# Tuning a minibinder against a Neisseria shayeganii DUF3019 protein

The target is the DUF3019 domain-containing protein from Neisseria shayeganii.

Target sequence: MNRQAVLSTVLLCCTTPLAHALDERDQGEYVVLNTEERPTAMQMRFFLSGAQWMMDGRQAPQAWRPVCRAEGPCRLIDADENDILAWKAVLPWHWQPLAFSCIKNQSMAFCRVTHSQDPNRRAYWMFALLNQPAQAIPLNRLR

Starting binder sequence: MKFSEDEFYEYLIEYLIFPGSDLLEELAKKEMSPEDKKLLRKVFSRFLPEEAVDSKLEFWEEFRKKQ

The two are predicted to dock like this:
């Protein structure tokens, strides 16, 4: 194996495709699950306004309240690869090779998980960022 | 016990979703037994540093005394 072939192989491994960013298909309503993975009353609604992710929250069945918008302390931004690697590490081993794409603020992250062979199969996690390490919180999509 | 683990978990999630919310102050207004406080510490310490939980409980107790 010559040096050129080895370098090309290493470069290809380092350029493995990143997870597809969160998009309009990830807009929706989500219920927070408890430690026994049963639904709580706590729900979130994520939606796009232009390129900006927004969040509403509620304790069902109360009305949705605006929480995170384009301005303010909980503005949602894209998480970087280092953030995602750190958060994945707290999950069981079978989640670790899956593709994650996330948005975050100072206190929490919202992540979509996809299987590379079936991108229409989507799962969702929240991460609490109030301590180190982050704490994983499972979500179910309602609609 | 007056509170369940699930109820304290929902309060924590409420705090996480609604940062800076007065919703945790509603918890502080409620009478909590020593057993309730122990359970709150168990749940909250999974997500917050223990010194932050201690500070919150101390603040809430002082707040309730002023009711």
């Amino acid at each position: 194996m010559n040096r050129q072939a080895v370098l090309s192989t290493v470069l290809l491994c380092c350029t493995t495709p990143l997870a597809h960013a969160l998009d309009e298909r990830d807009q929706g309503e989500y219920v927070v699950l408890n430690t026994e993975e049963r639904p709580t009353a706590m729900q979130m609604r994520f939606f796009l306004s232009g390129a900006q992710w927004m969040m509403d929250g509620r304790q069902a069945p109360q009305a949705w309240r605006p929480v995170c918008r384009a301005e303010g302390p909980c503005r949602l931004i894209d998480a970087d690869e280092n953030d995602i690697l750190a958060w994945k590490a707290v999950l069981p081993w079978h989640w670790q090779p899956l593709a994650f794409s996330c948005i975050k603020n100072q206190s929490m992250a919202f992540c979509r998980v996809t299987h590379s062979q079936d991108p229409n199969r989507r799962a969702y996690w929240m991460f609490a960022l109030l301590n180190q390490p982050a704490q994983a919180i499972p979500l179910n999509r309602l609609r | 016990m007056k509170f369940s683990e699930d109820e304290f978990y929902e309060y924590l999630i409420e705090y996480l979703i609604f940062p800076g919310s007065d919703l945790l102050e509603e918890l502080a207004k409620k009478e909590m037994s020593p057993e309730d406080k122990k359970l709150l510490r168990k749940v909250f310490s999974r997500f917050l540093p223990e010194e932050a939980v201690d500070s919150k409980l101390e603040f809430w107790e002082e707040f309730r005394k002023k009711q």

All structures and binding effects here are computed predictions, not laboratory measurements.

## The first helix and Phe47

Step 1. Would methionine in place of Glu10, tryptophan in place of Ile17 and asparagine in place of Phe47 hurt how the starting binder sticks to the target?

Result: Yes, they are predicted to hurt. In helix 1, Met10 loses glutamate's hydrogen bond to the target's Ala41 backbone, although Trp17 reaches further, to target Met55, Gly57 and Val67. In helix 3, polar Asn47 gives up the ring's packing against target Ala128, Gln135 and Ile137, and the binder shifts. The starting design remains the parent sequence, the best so far.

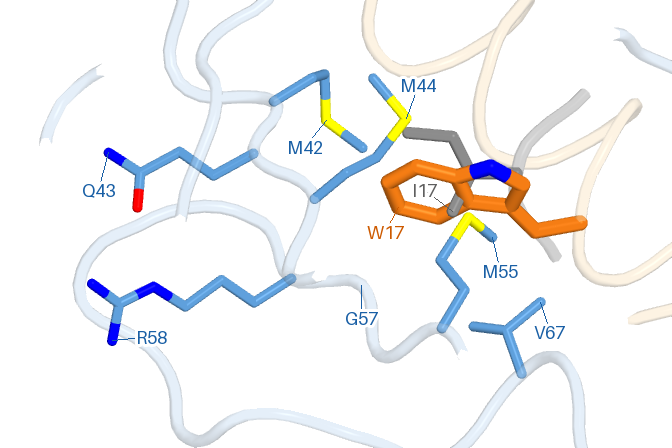
Tryptophan (orange) in place of Ile17 (gray), with target residues including Met42, Met44 and Val67 in blue. Here and below, any dashes link polar atoms that lie close in one sampled model; only those that persist from model to model count as bonds in the text.

Step 2. With phenylalanine in place of Glu10, alanine in place of Leu23 and methionine in place of Phe47, would you call the binder stronger or weaker?

Result: Far weaker, by prediction, with no reliable binding position. Loop residue Leu23 has no lasting target contact to lose. Phenylalanine cannot copy Glu10's side-chain hydrogen bonding, a possible cause that this combination cannot isolate.

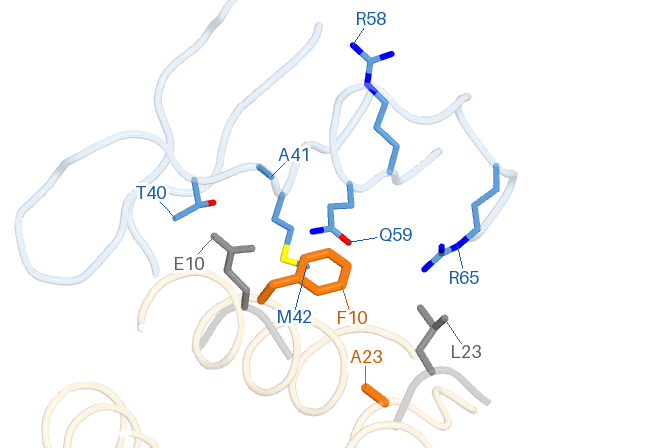
Phenylalanine in place of Glu10 and alanine in place of Leu23, with target Thr40, Ala41 and Met42.

Step 3. Do glutamate in place of the binder's Tyr9, glutamine in place of Glu10 and serine in place of Pro49 strengthen or weaken the complex?

Result: They are predicted to weaken it greatly. In the parent sequence, Tyr9 in helix 1 hydrogen-bonds to the target's Leu33 backbone and lies against Asn34 and Thr40. The variant's placement is too uncertain to assign blame.

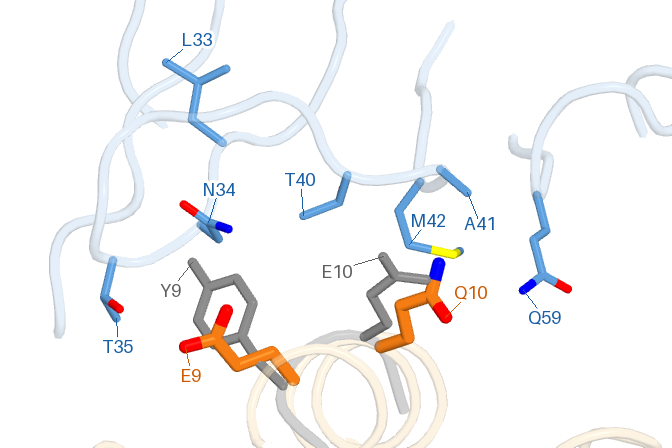
Glutamate in place of Tyr9 and glutamine in place of Glu10, overlaid on the earlier pose with target Leu33, Asn34 and Thr40.

## The loops and the third helix

Step 4. Can you say whether glutamate in place of the binder's Leu48 raises binding?

Result: It doesn't; predicted binding falls sharply, and no dependable complex emerges. Leu48, in the loop after helix 3, rests against target Leu130. A charged carboxylate is probably a poor partner for that hydrophobic side chain.

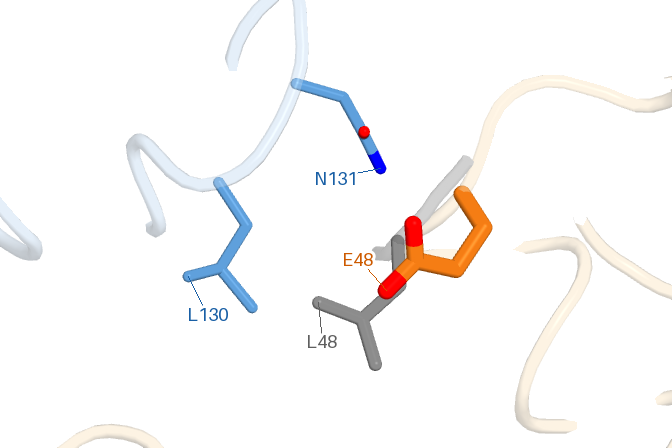
Glutamate in place of Leu48, with target Leu130 and Asn131.

Step 5. Is leucine in place of the binder's Pro49 bad news for binding?

Result: Yes, the prediction is very bad news, leaving the binder's position unresolved. Pro49 touches target Asn131 from the same loop. That contact alone does not explain why leucine costs so much.

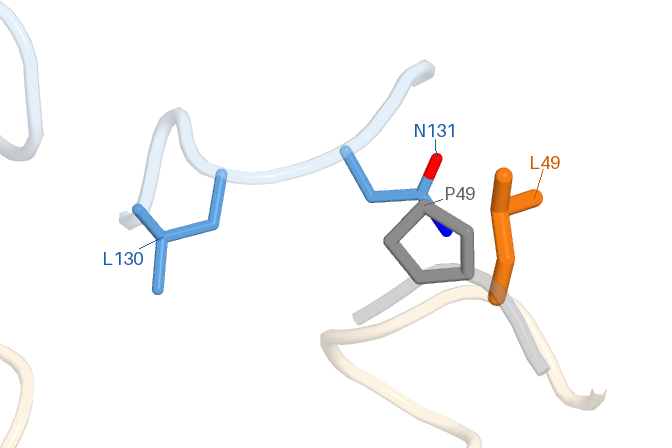
Leucine in place of Pro49, with target Leu130 and Asn131.

Step 6. Would tyrosine in place of Phe18, alanine in place of Pro19 and phenylalanine in place of Leu48 hurt the binder's grip?

Result: Yes, they are expected to hurt badly. In the parent sequence's loop after helix 1, Phe18 meets target Gly57, Arg65 and Val67, while Pro19 meets target Cys74. With both loops altered and no trustworthy arrangement to inspect, the cause stays open.

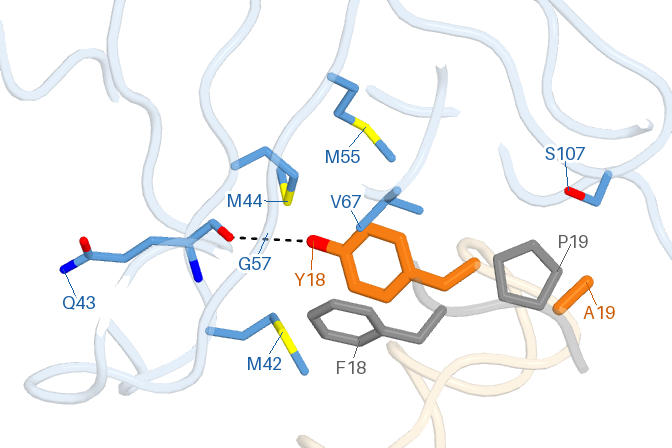
Tyrosine in place of Phe18 and alanine in place of Pro19, with target Gly57, Val67 and Ser107.

Step 7. Given tyrosine in place of Glu14 and methionine in place of both Phe47 and Leu48, is the binder stronger or weaker?

Result: Neither; predicted binding is comparable. Tyr14, in helix 1, keeps target Met42, reaches Gln59 and hydrogen-bonds to Arg65. Met47 preserves phenylalanine's contacts, but Met48 only grazes target Leu130. Gains and losses may cancel, and none of the substitutions is kept.

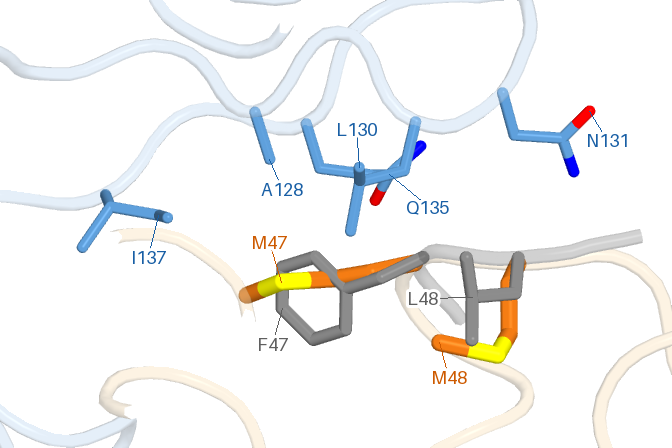
Methionine in place of Phe47 and Leu48, with target Ala128, Leu130 and Ile137.

Step 8. Does leucine in place of the binder's Phe47 strengthen or weaken the complex?

Result: It is predicted to do neither. Leu47 still covers target Ala128, Gln135 and Ile137, suggesting that hydrophobic bulk serves here without a ring. Elsewhere, Tyr9 loses its bond to target Leu33, and Ile13 leaves target Ile137. The parent sequence is still the starting design.

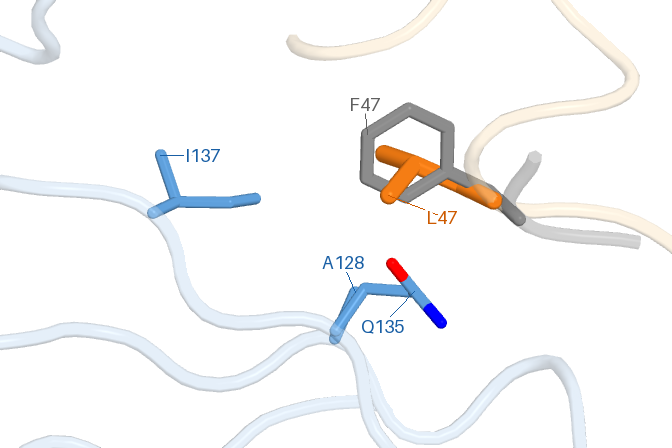
Leucine in place of Phe47, with target Ala128, Gln135 and Ile137.

## Along the face of the first helix

Step 9. Do aspartate in place of the binder's Glu10, valine in place of Leu16 and tryptophan in place of Phe47 raise binding?

Result: They don't; modelled binding drops steeply, without a convincing fit. Leu16 in helix 1 normally nestles among target Ser107, Met108, Met126, Ala128 and Leu130. The shorter Asp10 and Val16 may miss their partners, or Trp47 may be too bulky.

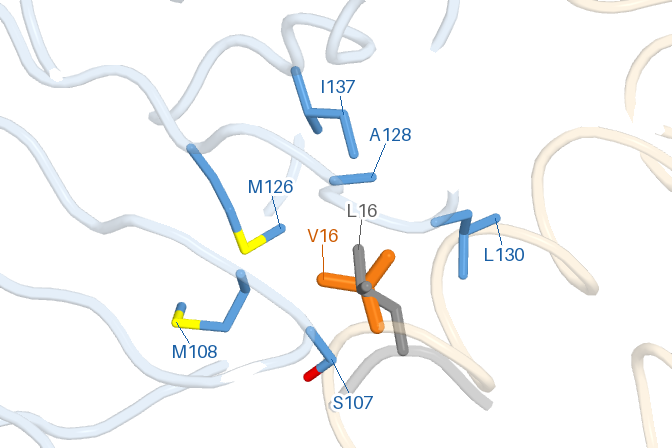
Valine in place of Leu16, with target Met108, Met126 and Ala128.

Step 10. Are arginine in place of Tyr9, isoleucine in place of Leu16 and lysine in place of Arg46 bad news for the binder?

Result: No, they are good news for predicted binding, and all three enter the parent sequence. Arg9 keeps the bond to target Leu33 and trades Thr40 for Thr35, to which binder Asp6 now hydrogen-bonds. Ile16 loses much of leucine's packing, but its backbone bonds to target Ser107. In helix 3, Lys46's backbone bonds to target Gln135, which arginine only brushes. The new hydrogen bonds may outweigh the lost packing, though no single substitution can take credit.

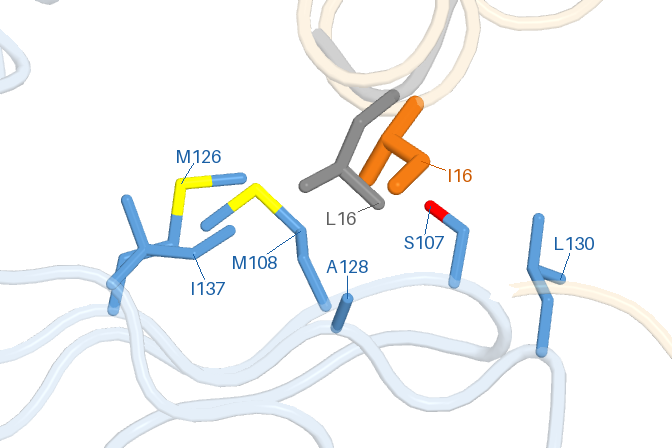
Isoleucine in place of Leu16, with target Ser107, Met126 and Ala128.

Step 11. Would alanine in place of Leu12, tyrosine in place of Glu14 and alanine in place of Glu26 hurt how the binder sticks?

Result: No, they are actually predicted to help, and all are carried forward. Tyr14 retains target Met42 and adds a hydrogen bond to Arg65. Positions 12 and 26, in helices 1 and 2, make no stable target contact before or after. Ile16 gains target Ala128, while Lys46 loses its bond to target Gln135. Tyrosine may contribute, but it also appears in the neutral step 7 and is never tested alone.

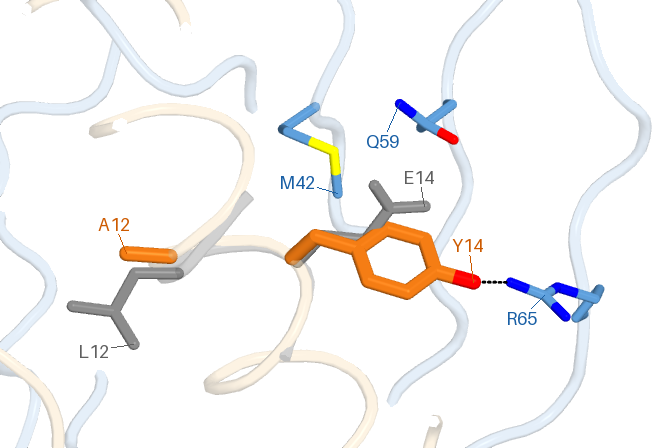
Tyrosine in place of Glu14 and alanine in place of Leu12, with target Met42, Gln59 and Arg65.

Step 12. With glutamate in place of Asp6, tryptophan in place of Tyr14 and alanine in place of Pro19, would the binder be stronger or weaker?

Result: Much weaker in the prediction, which cannot place it reliably. A longer side chain may disrupt Asp6's hydrogen bonds from helix 1 to target Thr35, and tryptophan lacks tyrosine's hydroxyl for target Arg65. Pro19 only skims target Ser107 but could shape its own loop.

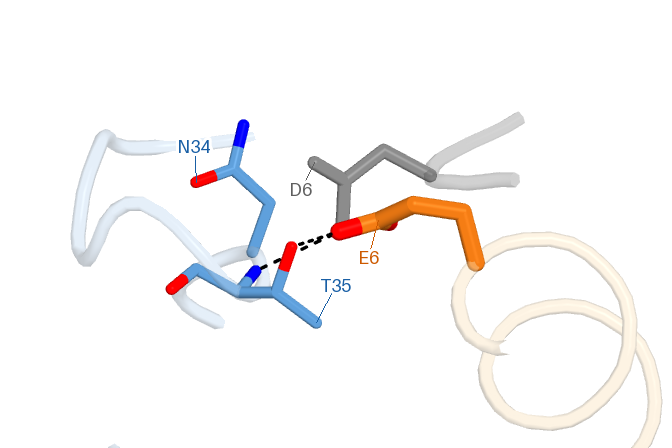
Glutamate in place of Asp6, with target Asn34 and Thr35.

Step 13. Does arginine in place of the binder's Glu10 strengthen or weaken the complex?

Result: It greatly weakens the modelled complex. Glu10 fits against target Thr40 and Met42 and bonds to the Ala41 backbone. The variant docks differently, with Arg10 beside target Gln106, Ser107 and Leu129. The original site probably needs a hydrogen-bond acceptor, which arginine's side chain cannot supply.

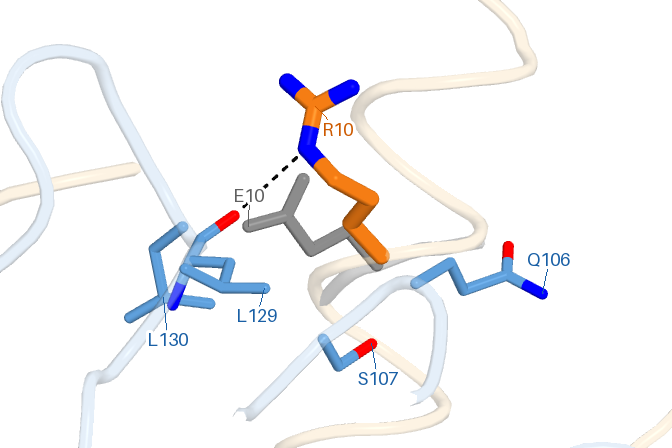
Arginine in place of Glu10, with the old binder overlaid on the new pose beside target Gln106, Ser107 and Leu129.

Step 14. Would you say that isoleucine in place of the binder's Asp6, aspartate in place of Glu10 and leucine in place of Tyr14 raise binding?

Result: They don't; computed binding is far lower and the geometry uncertain. Ile6 and Leu14 lack polar groups for target Thr35 and Arg65, while Asp10 keeps the charge but may not reach target Ala41. Any of these could matter.

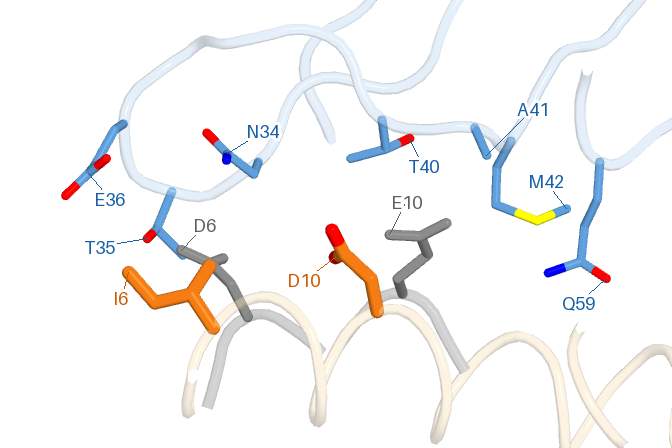
Aspartate in place of Glu10 and isoleucine in place of Asp6, overlaid on the earlier pose with target Thr35 and Ala41.

Step 15. Is aspartate in place of the binder's Glu5 bad news for binding?

Result: Yes, the predicted loss is large. Glu5, early in helix 1, has no regular target partner. Asp5 gains a backbone hydrogen bond to target Gln135, while Glu10 loses its bond to target Ala41. These changes do not clearly explain so large a drop.

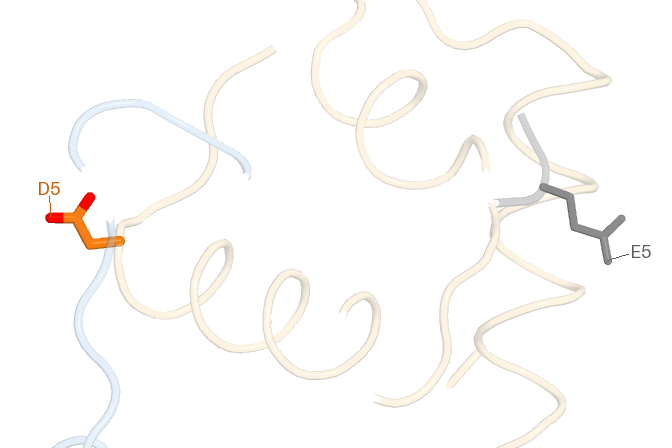
Aspartate in place of Glu5, with the old binder overlaid on the new pose and no target residue near enough to draw.

## The loop contacts

Step 16. Would tyrosine in place of Phe18 hurt the binder's hold?

Result: Yes, it is predicted to hurt, so the parent sequence from step 11 stands. Tyr18 keeps target Arg65 and Val67 but loses Met42, Gly57 and Arg58. The binder's hydrogen bonds to target Ala41 and Ser107 also disappear. The added hydroxyl may keep the ring from seating fully.

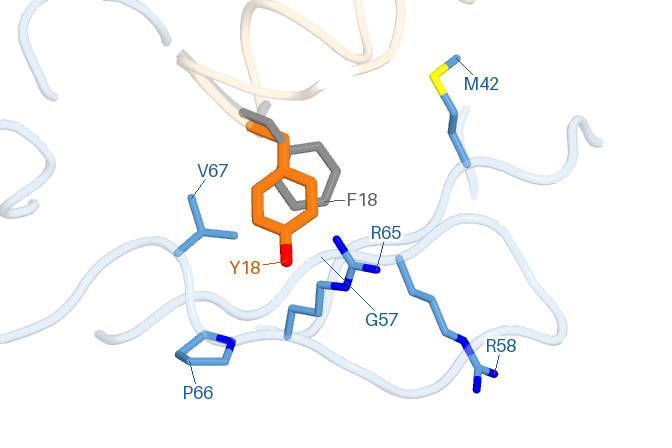
Tyrosine in place of Phe18, with target Met42, Gly57, Arg65 and Val67.

Step 17. With lysine in place of Pro49, would you call the binder stronger or weaker?

Result: Stronger, by prediction, and lysine is kept. Pro49 leans on target Leu130 in this parent sequence, whereas Lys49 only brushes Leu130 and Asn131. Binder Phe18 also loses target Met42, so the contacts do not explain the gain. Leucine's opposite outcome in step 5 could reflect either the side chain or the different parent sequence.

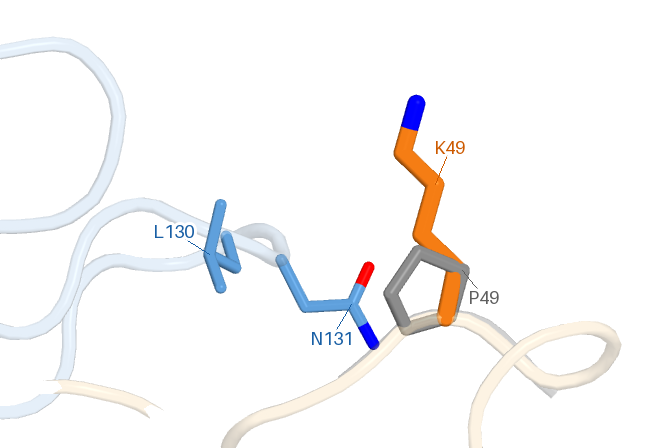
Lysine in place of Pro49, with target Leu130 and Asn131.

## The whole interface

The best design combines steps 10, 11 and 17. It has a confidently modelled interface and is predicted to bind far better than the starting design.

Final binder sequence: MKFSEDEFREYAIYYIIFPGSDLLEALAKKEMSPEDKKLLRKVFSKFLKEEAVDSKLEFWEEFRKKQ

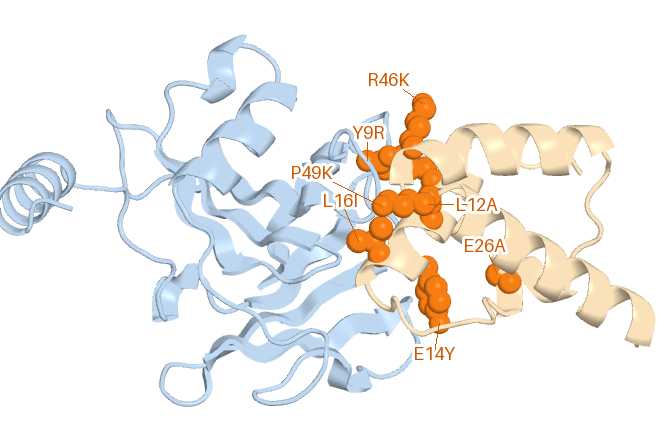
The final complex, with the target pale blue, the binder pale orange and side chains that differ from the start as orange spheres.

Along the binder's first helix, the predictions favor hydrogen-bonding groups with suitable reach: Asp6 for target Thr35, Arg9 for Leu33, Glu10 for Ala41 and Tyr14 for Arg65. Beside them, hydrophobic Ile13, Ile16 and Ile17 cover target strand residues including Val32, Met126 and Met44.

Beyond that helix, they favor phenylalanine at binder position 18, a sizeable hydrophobic residue at 47, leucine at 48 against target Leu130 and, in the final setting, lysine at 49. Arg9, Tyr14, Ile16, Lys46 and the two new alanines have support only in groups.

The clearest things the predictions advise avoiding are arginine at 10, tyrosine at 18, glutamate at 48, leucine at 49 and aspartate at 5. Every variant that replaces Glu10 fares worse, so they favor keeping both its charge and its length.